Minibinder design against a NYN domain-containing protein from Dendroctonus ponderosae

Target sequence: MDCGKGSSVCLVGDNLDYVLFKLAIEAASRGRRVWFISVKPLEKVPPEIEPPCKQILQLITFIYLSDFARLMRHLNGIHKWKHLPSVVVVKGFDAYCDQSGCGLSSRGAAFLMATLLDCLRFLGKKQACSSVLVISCSKSALSQAAPADSVKVLVDMYLDFFFPPVEDSAGLLERIKALDLLN

Starting binder sequence: SHPYFANERFKDKQERLLKVFLKNAKIFEDELEWLEKSGKFEEAYERIKDIYEYLKEEKKKIEGQ

This is the structural model for those sequences.
Amino acid sequence: MDCGKGSSVCLVGDNLDYVLFKLAIEAASRGRRVWFISVKPLEKVPPEIEPPCKQILQLITFIYLSDFARLMRHLNGIHKWKHLPSVVVVKGFDAYCDQSGCGLSSRGAAFLMATLLDCLRFLGKKQACSSVLVISCSKSALSQAAPADSVKVLVDMYLDFFFPPVEDSAGLLERIKALDLLN
Amino acid sequence: SHPYFANERFKDKQERLLKVFLKNAKIFEDELEWLEKSGKFEEAYERIKDIYEYLKEEKKKIEGQ
Repeated sequence: MDCGKGSSVCLVGDNLDYVLFKLAIEAASRGRRVWFISVKPLEKVPPEIEPPCKQILQLITFIYLSDFARLMRHLNGIHKWKHLPSVVVVKGFDAYCDQSGCGLSSRGAAFLMATLLDCLRFLGKKQACSSVLVISCSKSALSQAAPADSVKVLVDMYLDFFFPPVEDSAGLLERIKALDLLN
Repeated sequence: SHPYFANERFKDKQERLLKVFLKNAKIFEDELEWLEKSGKFEEAYERIKDIYEYLKEEKKKIEGQ
């Protein structure tokens, strides 16, 4: 039984809004509370997505945290929230780790990853159900042969599932849903 | 086999981590040191420590053949 333990997924790609939003809706449709965290507000809803009903939408909290420090402050305050999520989506994990104010992308990435996994563990214990973390990274963060291998190493060390860039968003969504993490 | 990798869903990760470890063991060591010094990421530290020790033993088997 995986109760009390978290599952974690990394998605790599440049156009993941459809997949991330569909995953959030799928989780909410199953009664799961979702934090959808992004550096910037969504500029537009993907037109292929039928708007969910109000009861589903109210389970998705869109949280706009413009930088690493604000994200860390939010995560460190998780115990103060009245209604805890069981699913956490972080759009642009690499964008948070490359911000100029932090200066240390590899150590910042390690700190953020450890914080997210500790939050994931906390959520699982509090809710007696599997918690889920989904992060996204741009192709340049993980698919380039670069000395910034530390982000790739951290993804490999910490996270359970990794999905490389694909052109077929619907196929990607089906593969993620096949993991059955939301039950 | 190591409990972290016992599940069929994680076998591909085991292979990837071993390849990364063989090239970048220093990063694993630095991460363990950093997590230990922080004192507040106990689950992450224990998870990474278990994985590091497992990969270190696998490296010995490869090198000591």

All structures and outcomes described here were computed, and none was measured experimentally.

Trial 1. The starting design served as the template, meaning the best design so far. Binder loop residue Arg9, which lay against target Phe161 and hydrogen-bonded to the backbone of target Leu179, was changed by Arg9Lys. This was predicted to be strongly deleterious. The variant could not be placed reliably on the target. Lysine keeps the charge, so the flat, hydrogen-bonding guanidinium group of arginine may have been what mattered.

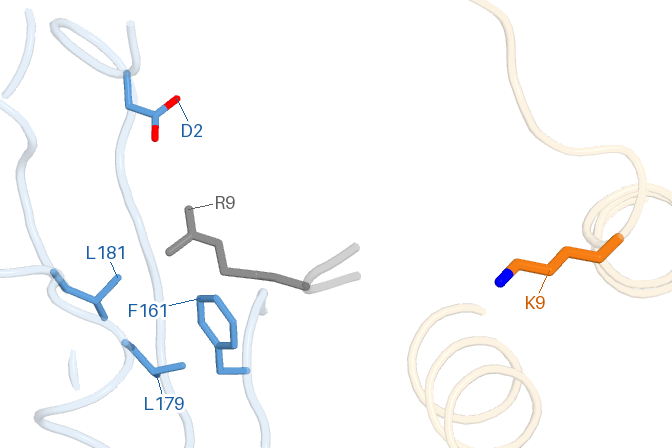
Arg9Lys overlaid on the template pose near target Phe161 and Leu179, with the old side chain gray, the new one orange and target residues blue. The close-ups each come from a single predicted structure, whose polar contacts are dashed; the text goes by what most predictions agree on, which may be fewer bonds.

Trial 2. Pro3Lys altered a loop residue near the binder's N-terminus that had no consistent target contact. The mutation was predicted to be strongly deleterious, and the template was kept. The binding mode became uncertain, which the contacts did not explain.

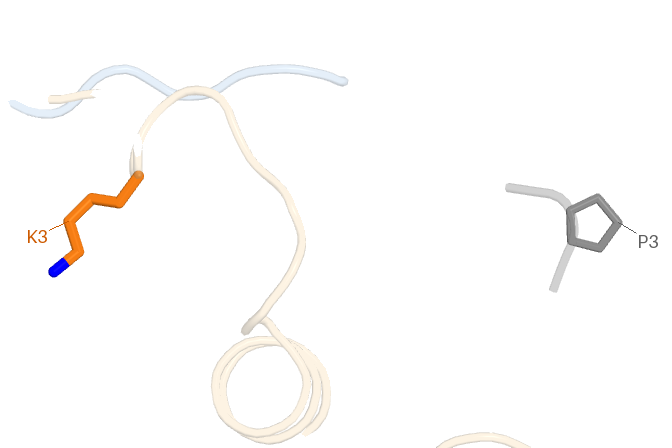
Pro3Lys overlaid on the template pose, with no target residue close enough to show.

Trial 3. Phe28Leu replaced an aromatic residue in binder helix 2 that rested on target Met157. The smaller side chain was predicted to be highly deleterious. No dependable complex emerged. Methionine pairs well with aromatic rings, and leucine may have covered it less fully.

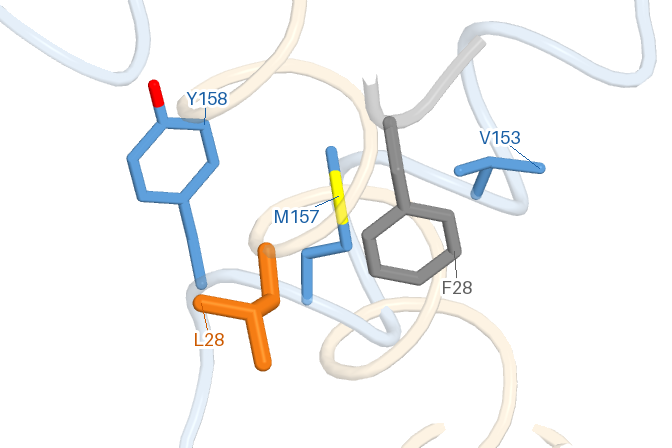
Phe28Leu overlaid on the template pose beside target Val153, Met157 and Tyr158.

Trial 4. Asn24Gln lengthened a residue in the loop between binder helices 1 and 2, where there was no lasting target contact. It was predicted to be strongly deleterious, leaving the binder's position unresolved. No direct contact accounted for this, although asparagine often stabilizes turns in ways that glutamine cannot.

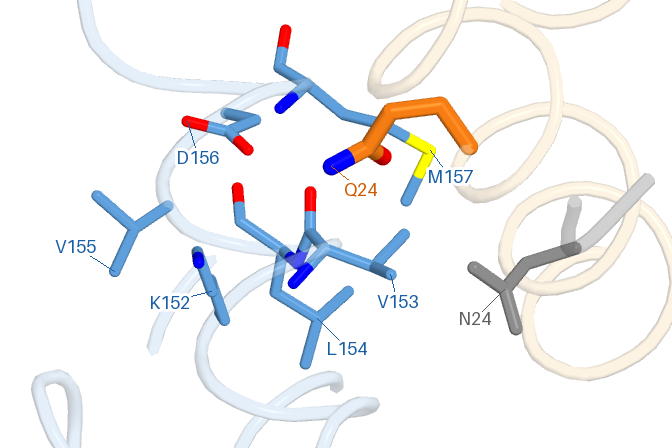
Asn24Gln overlaid on the template pose near target Lys152 through Met157.

Trial 5. Binder loop residue Tyr4 only grazed target Met157, Leu159 and Asp160. Its mutation, Tyr4Glu, was predicted to be severely deleterious. The model no longer settled on a binding mode. Losing the ring may have mattered, as may placing a negative charge near target Asp160.

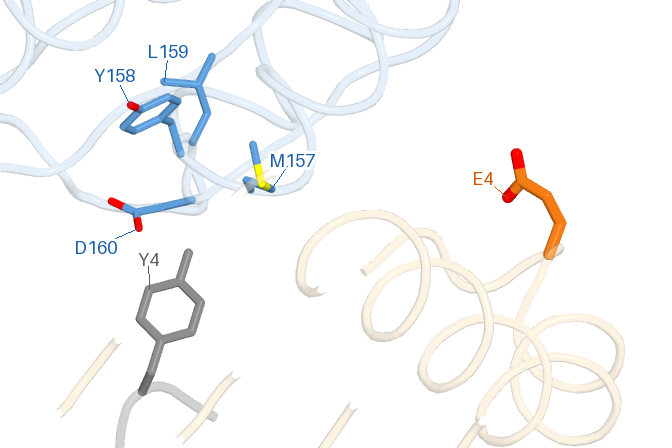
Tyr4Glu overlaid on the template pose beside target Met157, Tyr158, Leu159 and Asp160.

Trial 6. Tyr4Arg, at the same lightly contacting position, was combined with Arg47Lys in binder helix 3. Arg47 had formed a salt bridge with target Asp160 and a hydrogen bond to the backbone of target Tyr158. The pair was predicted to be strongly deleterious, with no reliable placement of the binder. Positive charge at both positions was evidently not enough, but the two effects could not be separated.

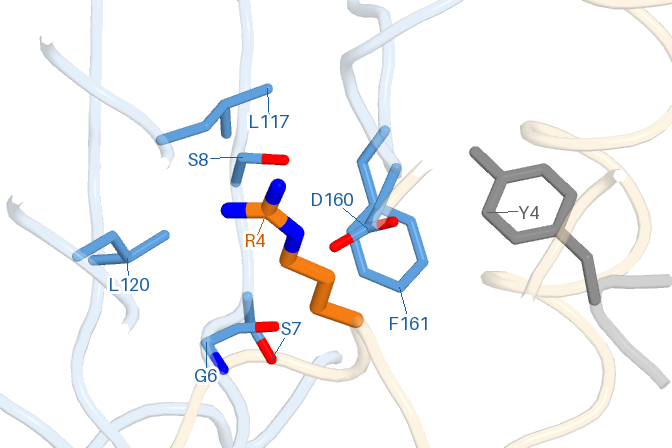
Tyr4Arg overlaid on the template pose near target Ser8, Asp160 and Phe161.

Trial 7. Leu35Gln and Ile48Glu made two hydrophobic binder residues polar. Leu35, in helix 2, brushed target Ala114 and Tyr158, while Ile48, in helix 3, sat against target Met157 and Tyr158. Together they were predicted to be highly deleterious. The complex became poorly defined. Burying polar groups against this nonpolar patch was probably costly, though either mutation could have been responsible.

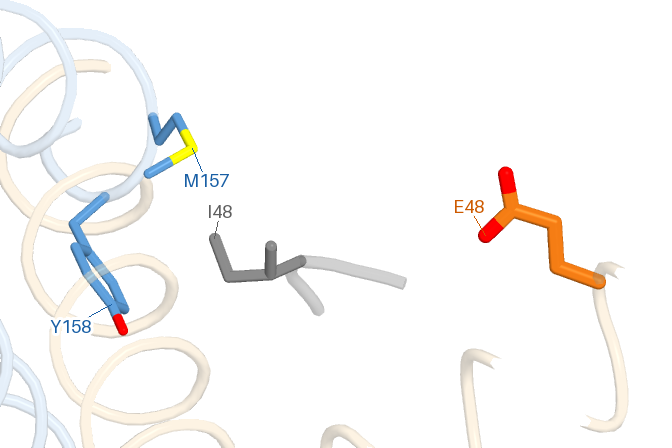
Ile48Glu overlaid on the template pose beside target Met157 and Tyr158.

Trial 8. Ile48Val removed one carbon from the binder side chain that met target Met157 and Tyr158. This was predicted to be strongly deleterious, and the docking was again uncertain. Valine is still hydrophobic, so the position seemed to need the reach of isoleucine as well as its nonpolar character.

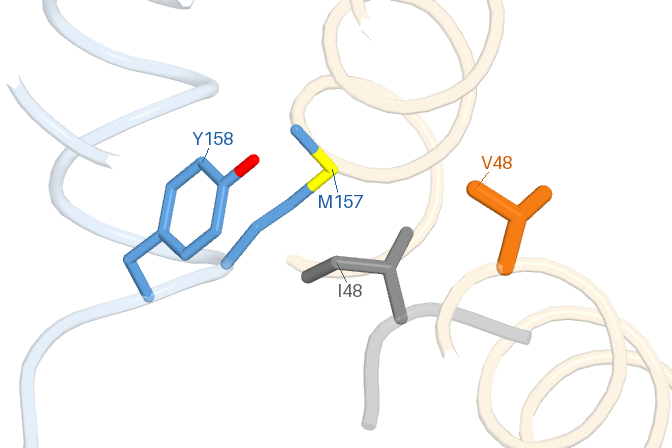
Ile48Val overlaid on the template pose beside target Met157 and Tyr158.

Trial 9. Ile27Met changed a binder helix 2 residue touching target Val153, and Arg47Asp reversed the charge that paired with target Asp160. The combination was predicted to be severely deleterious. No trustworthy interface was obtained. Repulsion between binder Asp47 and target Asp160 was a plausible cause, but neither mutation was tested alone.

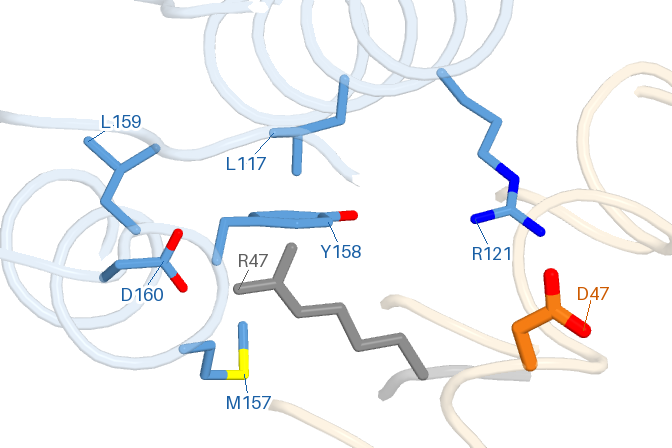
Arg47Asp overlaid on the template pose near target Arg121, Tyr158 and Asp160.

Trial 10. Pro3Lys was paired with Ala25Ser in binder helix 2. Neither original residue contacted the target consistently. The pair was predicted to be beneficial and became the template. The new residues also stayed off the target, but binder Glu42 gained a salt bridge with target Arg121 and a backbone hydrogen bond with target Asp118. Binder Glu43 reached target Leu117, while binder Glu31 lost touch with target Leu154. Comparison with trial 2 suggested that Ser25 made the difference when Lys3 was present, presumably indirectly. Whether it would help alone remained unknown.

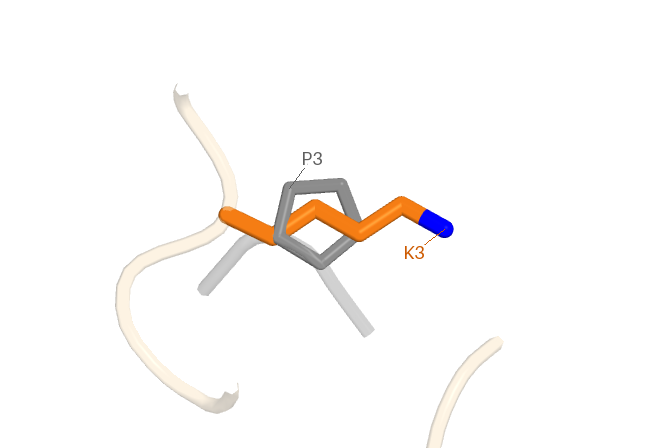
Pro3Lys, with no target residue close enough to show.

Trial 11. Glu46Asp shortened an acidic residue in binder helix 3 that had no regular target partner. It was predicted to be beneficial and was carried forward. Asp46 found no partner either. Elsewhere, binder Tyr4 gained a hydrogen bond to target Asp160 and binder Glu31 regained target Leu154, while binder Phe41 lost contact with target Asp118. A small shift in how the binder sat may explain the gain.

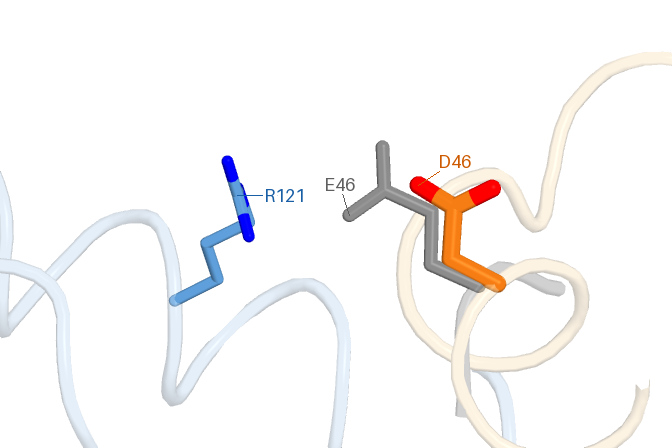
Glu46Asp near target Arg121.

Trial 12. Binder loop residue Phe10 lay against target Asp160 and Phe161 before the mutation Phe10Ile. The change was predicted to be deleterious, so the template stood. Ile10 made no sustained target contact. The hydrogen bond from binder Tyr4 to target Asp160 also disappeared, as did a contact between binder Glu43 and target Asp118. The shorter, branched side chain probably could not reach the surface that the ring had covered.

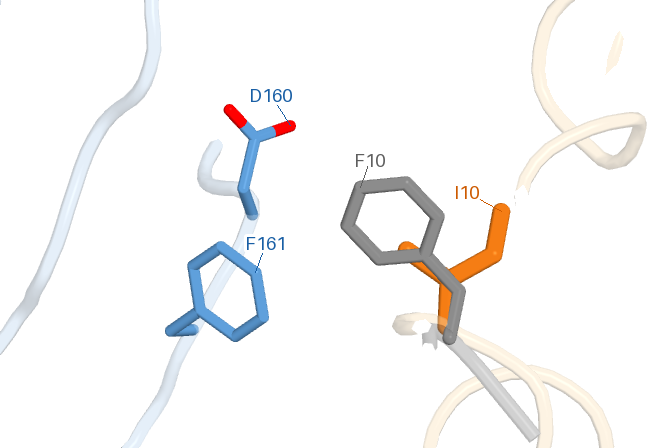
Phe10Ile beside target Asp160 and Phe161.

Trial 13. Glu36Lys reversed a charge in binder helix 2, at a position without stable target contacts. This mutation was predicted to be beneficial and joined the template. Lys36 stayed clear of the target, and the only contact change was that binder Glu43 left target Asp118. The contacts offered no clear explanation.

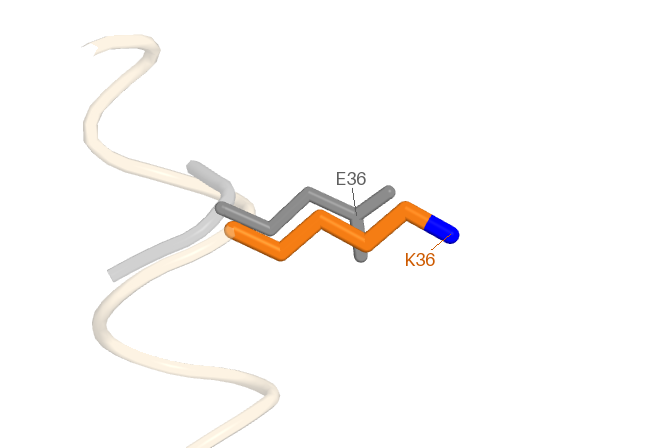
Glu36Lys, with no target residue close enough to show.

Trial 14. Ile27Thr and Leu35Met both altered binder helix 2. In the current template, Ile27 rested on target Met157 and Leu35 on target Tyr158. The pair was predicted to be strongly deleterious. Met35 kept its contact, but Thr27 only skimmed target Met157. Binder Glu31 stopped pressing against target Tyr158, and binder Tyr4 lost its hydrogen bond to target Asp160. Poorer coverage of the hydrophobic patch was a likely cause, though neither mutation was isolated.

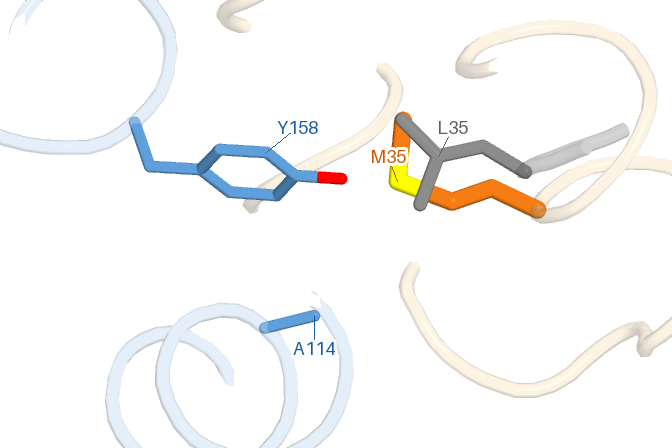
Leu35Met beside target Ala114 and Tyr158.

Trial 15. Tyr4Asp was combined with Glu31Arg in binder helix 2. Tyr4 had hydrogen-bonded to target Asp160. Glu31 had formed a salt bridge with target Arg107, hydrogen-bonded to target Tyr158 and lain against target Leu154, Met157 and Tyr158. The variant was predicted to be highly deleterious. Asp4 lost the target, and Arg31 paired with target Asp149, keeping only Tyr158 among the former partners. Binder Trp34 and Leu35 lost target Arg107 and Tyr158, respectively, while binder Arg16 came against target Lys152. The new salt bridge apparently could not offset these losses, to which both mutations may have contributed.

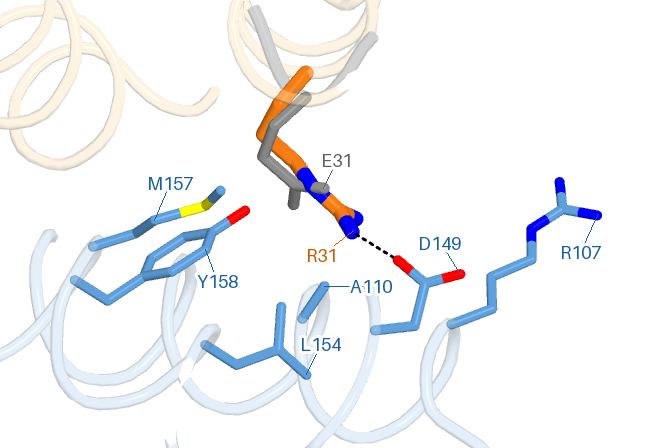
Glu31Arg among target Arg107, Asp149, Leu154, Met157 and Tyr158.

Trial 16. Leu17Glu changed a binder helix 1 residue lying against target Asp156, and Phe41Leu changed a loop residue nestled against target Phe111, Ala114 and Thr115. These mutations were predicted to be severely deleterious. The binder's placement became unreliable. An acid next to target Asp156, the loss of the aromatic ring, or both could explain this.

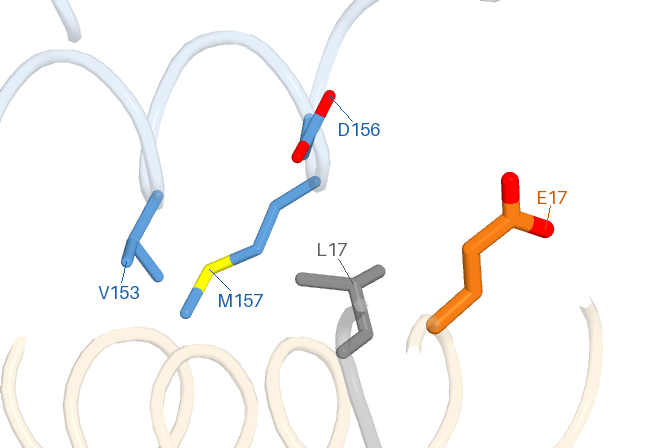
Leu17Glu overlaid on the template pose near target Val153, Asp156 and Met157.

Trial 17. Phe10Trp enlarged the binder ring touching target Asp160 and Phe161. It was paired with Lys13Tyr in helix 1, where Lys13 had rested on target Asp156 and hydrogen-bonded to the backbone of target Asp156 and Leu159. The result was predicted to be strongly deleterious. Trp10 kept its partners, while Tyr13 retained target Asp156 and touched Asp160 but lost the bond to Leu159. Binder Arg47 gained hydrogen bonds to the backbone of target Met157 and Leu159, but binder Tyr4 and Arg9 lost target Asp160 and Phe161, respectively. Crowding by the larger rings or removal of a positive charge near the target's aspartates may have been responsible.

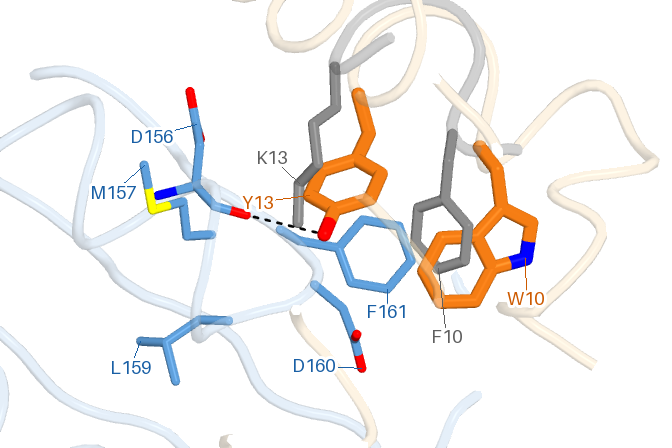
Phe10Trp and Lys13Tyr beside target Asp156, Met157, Leu159, Asp160 and Phe161.

The best design was the template from trial 13, carrying Pro3Lys, Ala25Ser, Glu36Lys and Glu46Asp. It was predicted to be far better than the starting design, with a confidently modelled interface.

Final binder sequence: SHKYFANERFKDKQERLLKVFLKNSKIFEDELEWLKKSGKFEEAYDRIKDIYEYLKEEKKKIEGQ

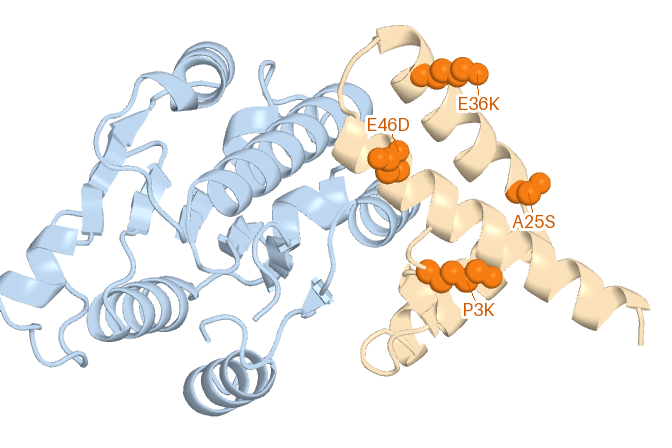
The final complex, with the target pale blue, the binder pale orange and side chains that differ from the start shown as orange spheres.

The predictions favored close hydrophobic coverage of target Met157 and Tyr158. Single mutations supported an aromatic ring at binder position 28 and isoleucine at 48, with Ile27, Leu35 and Ile51 completing the modelled patch. Near target Asp160 and Phe161, they supported binder Tyr4, Arg9 and Phe10. Binder Trp34 and Phe41 covered the helical surface around target Phe111, although Trp34 was never varied and Phe41 changed only in a pair.

Around this core, the predictions favored complementary charges: binder Lys13 and Arg16 at target Asp156, binder Arg47 at target Asp160, binder Glu31 at target Arg107 and binder Glu43 at target Arg121. Support for these came from modelled contacts and, for Lys13, Glu31 and Arg47, from paired mutations. The changes to avoid were smaller or more polar side chains on the hydrophobic patch, acids beside the target's aspartates, and even conservative swaps at binder Arg9 and Asn24. Every retained mutation lay at a position without consistent target contact, so the predictions favored preserving the contacting residues and cautiously varying those around them.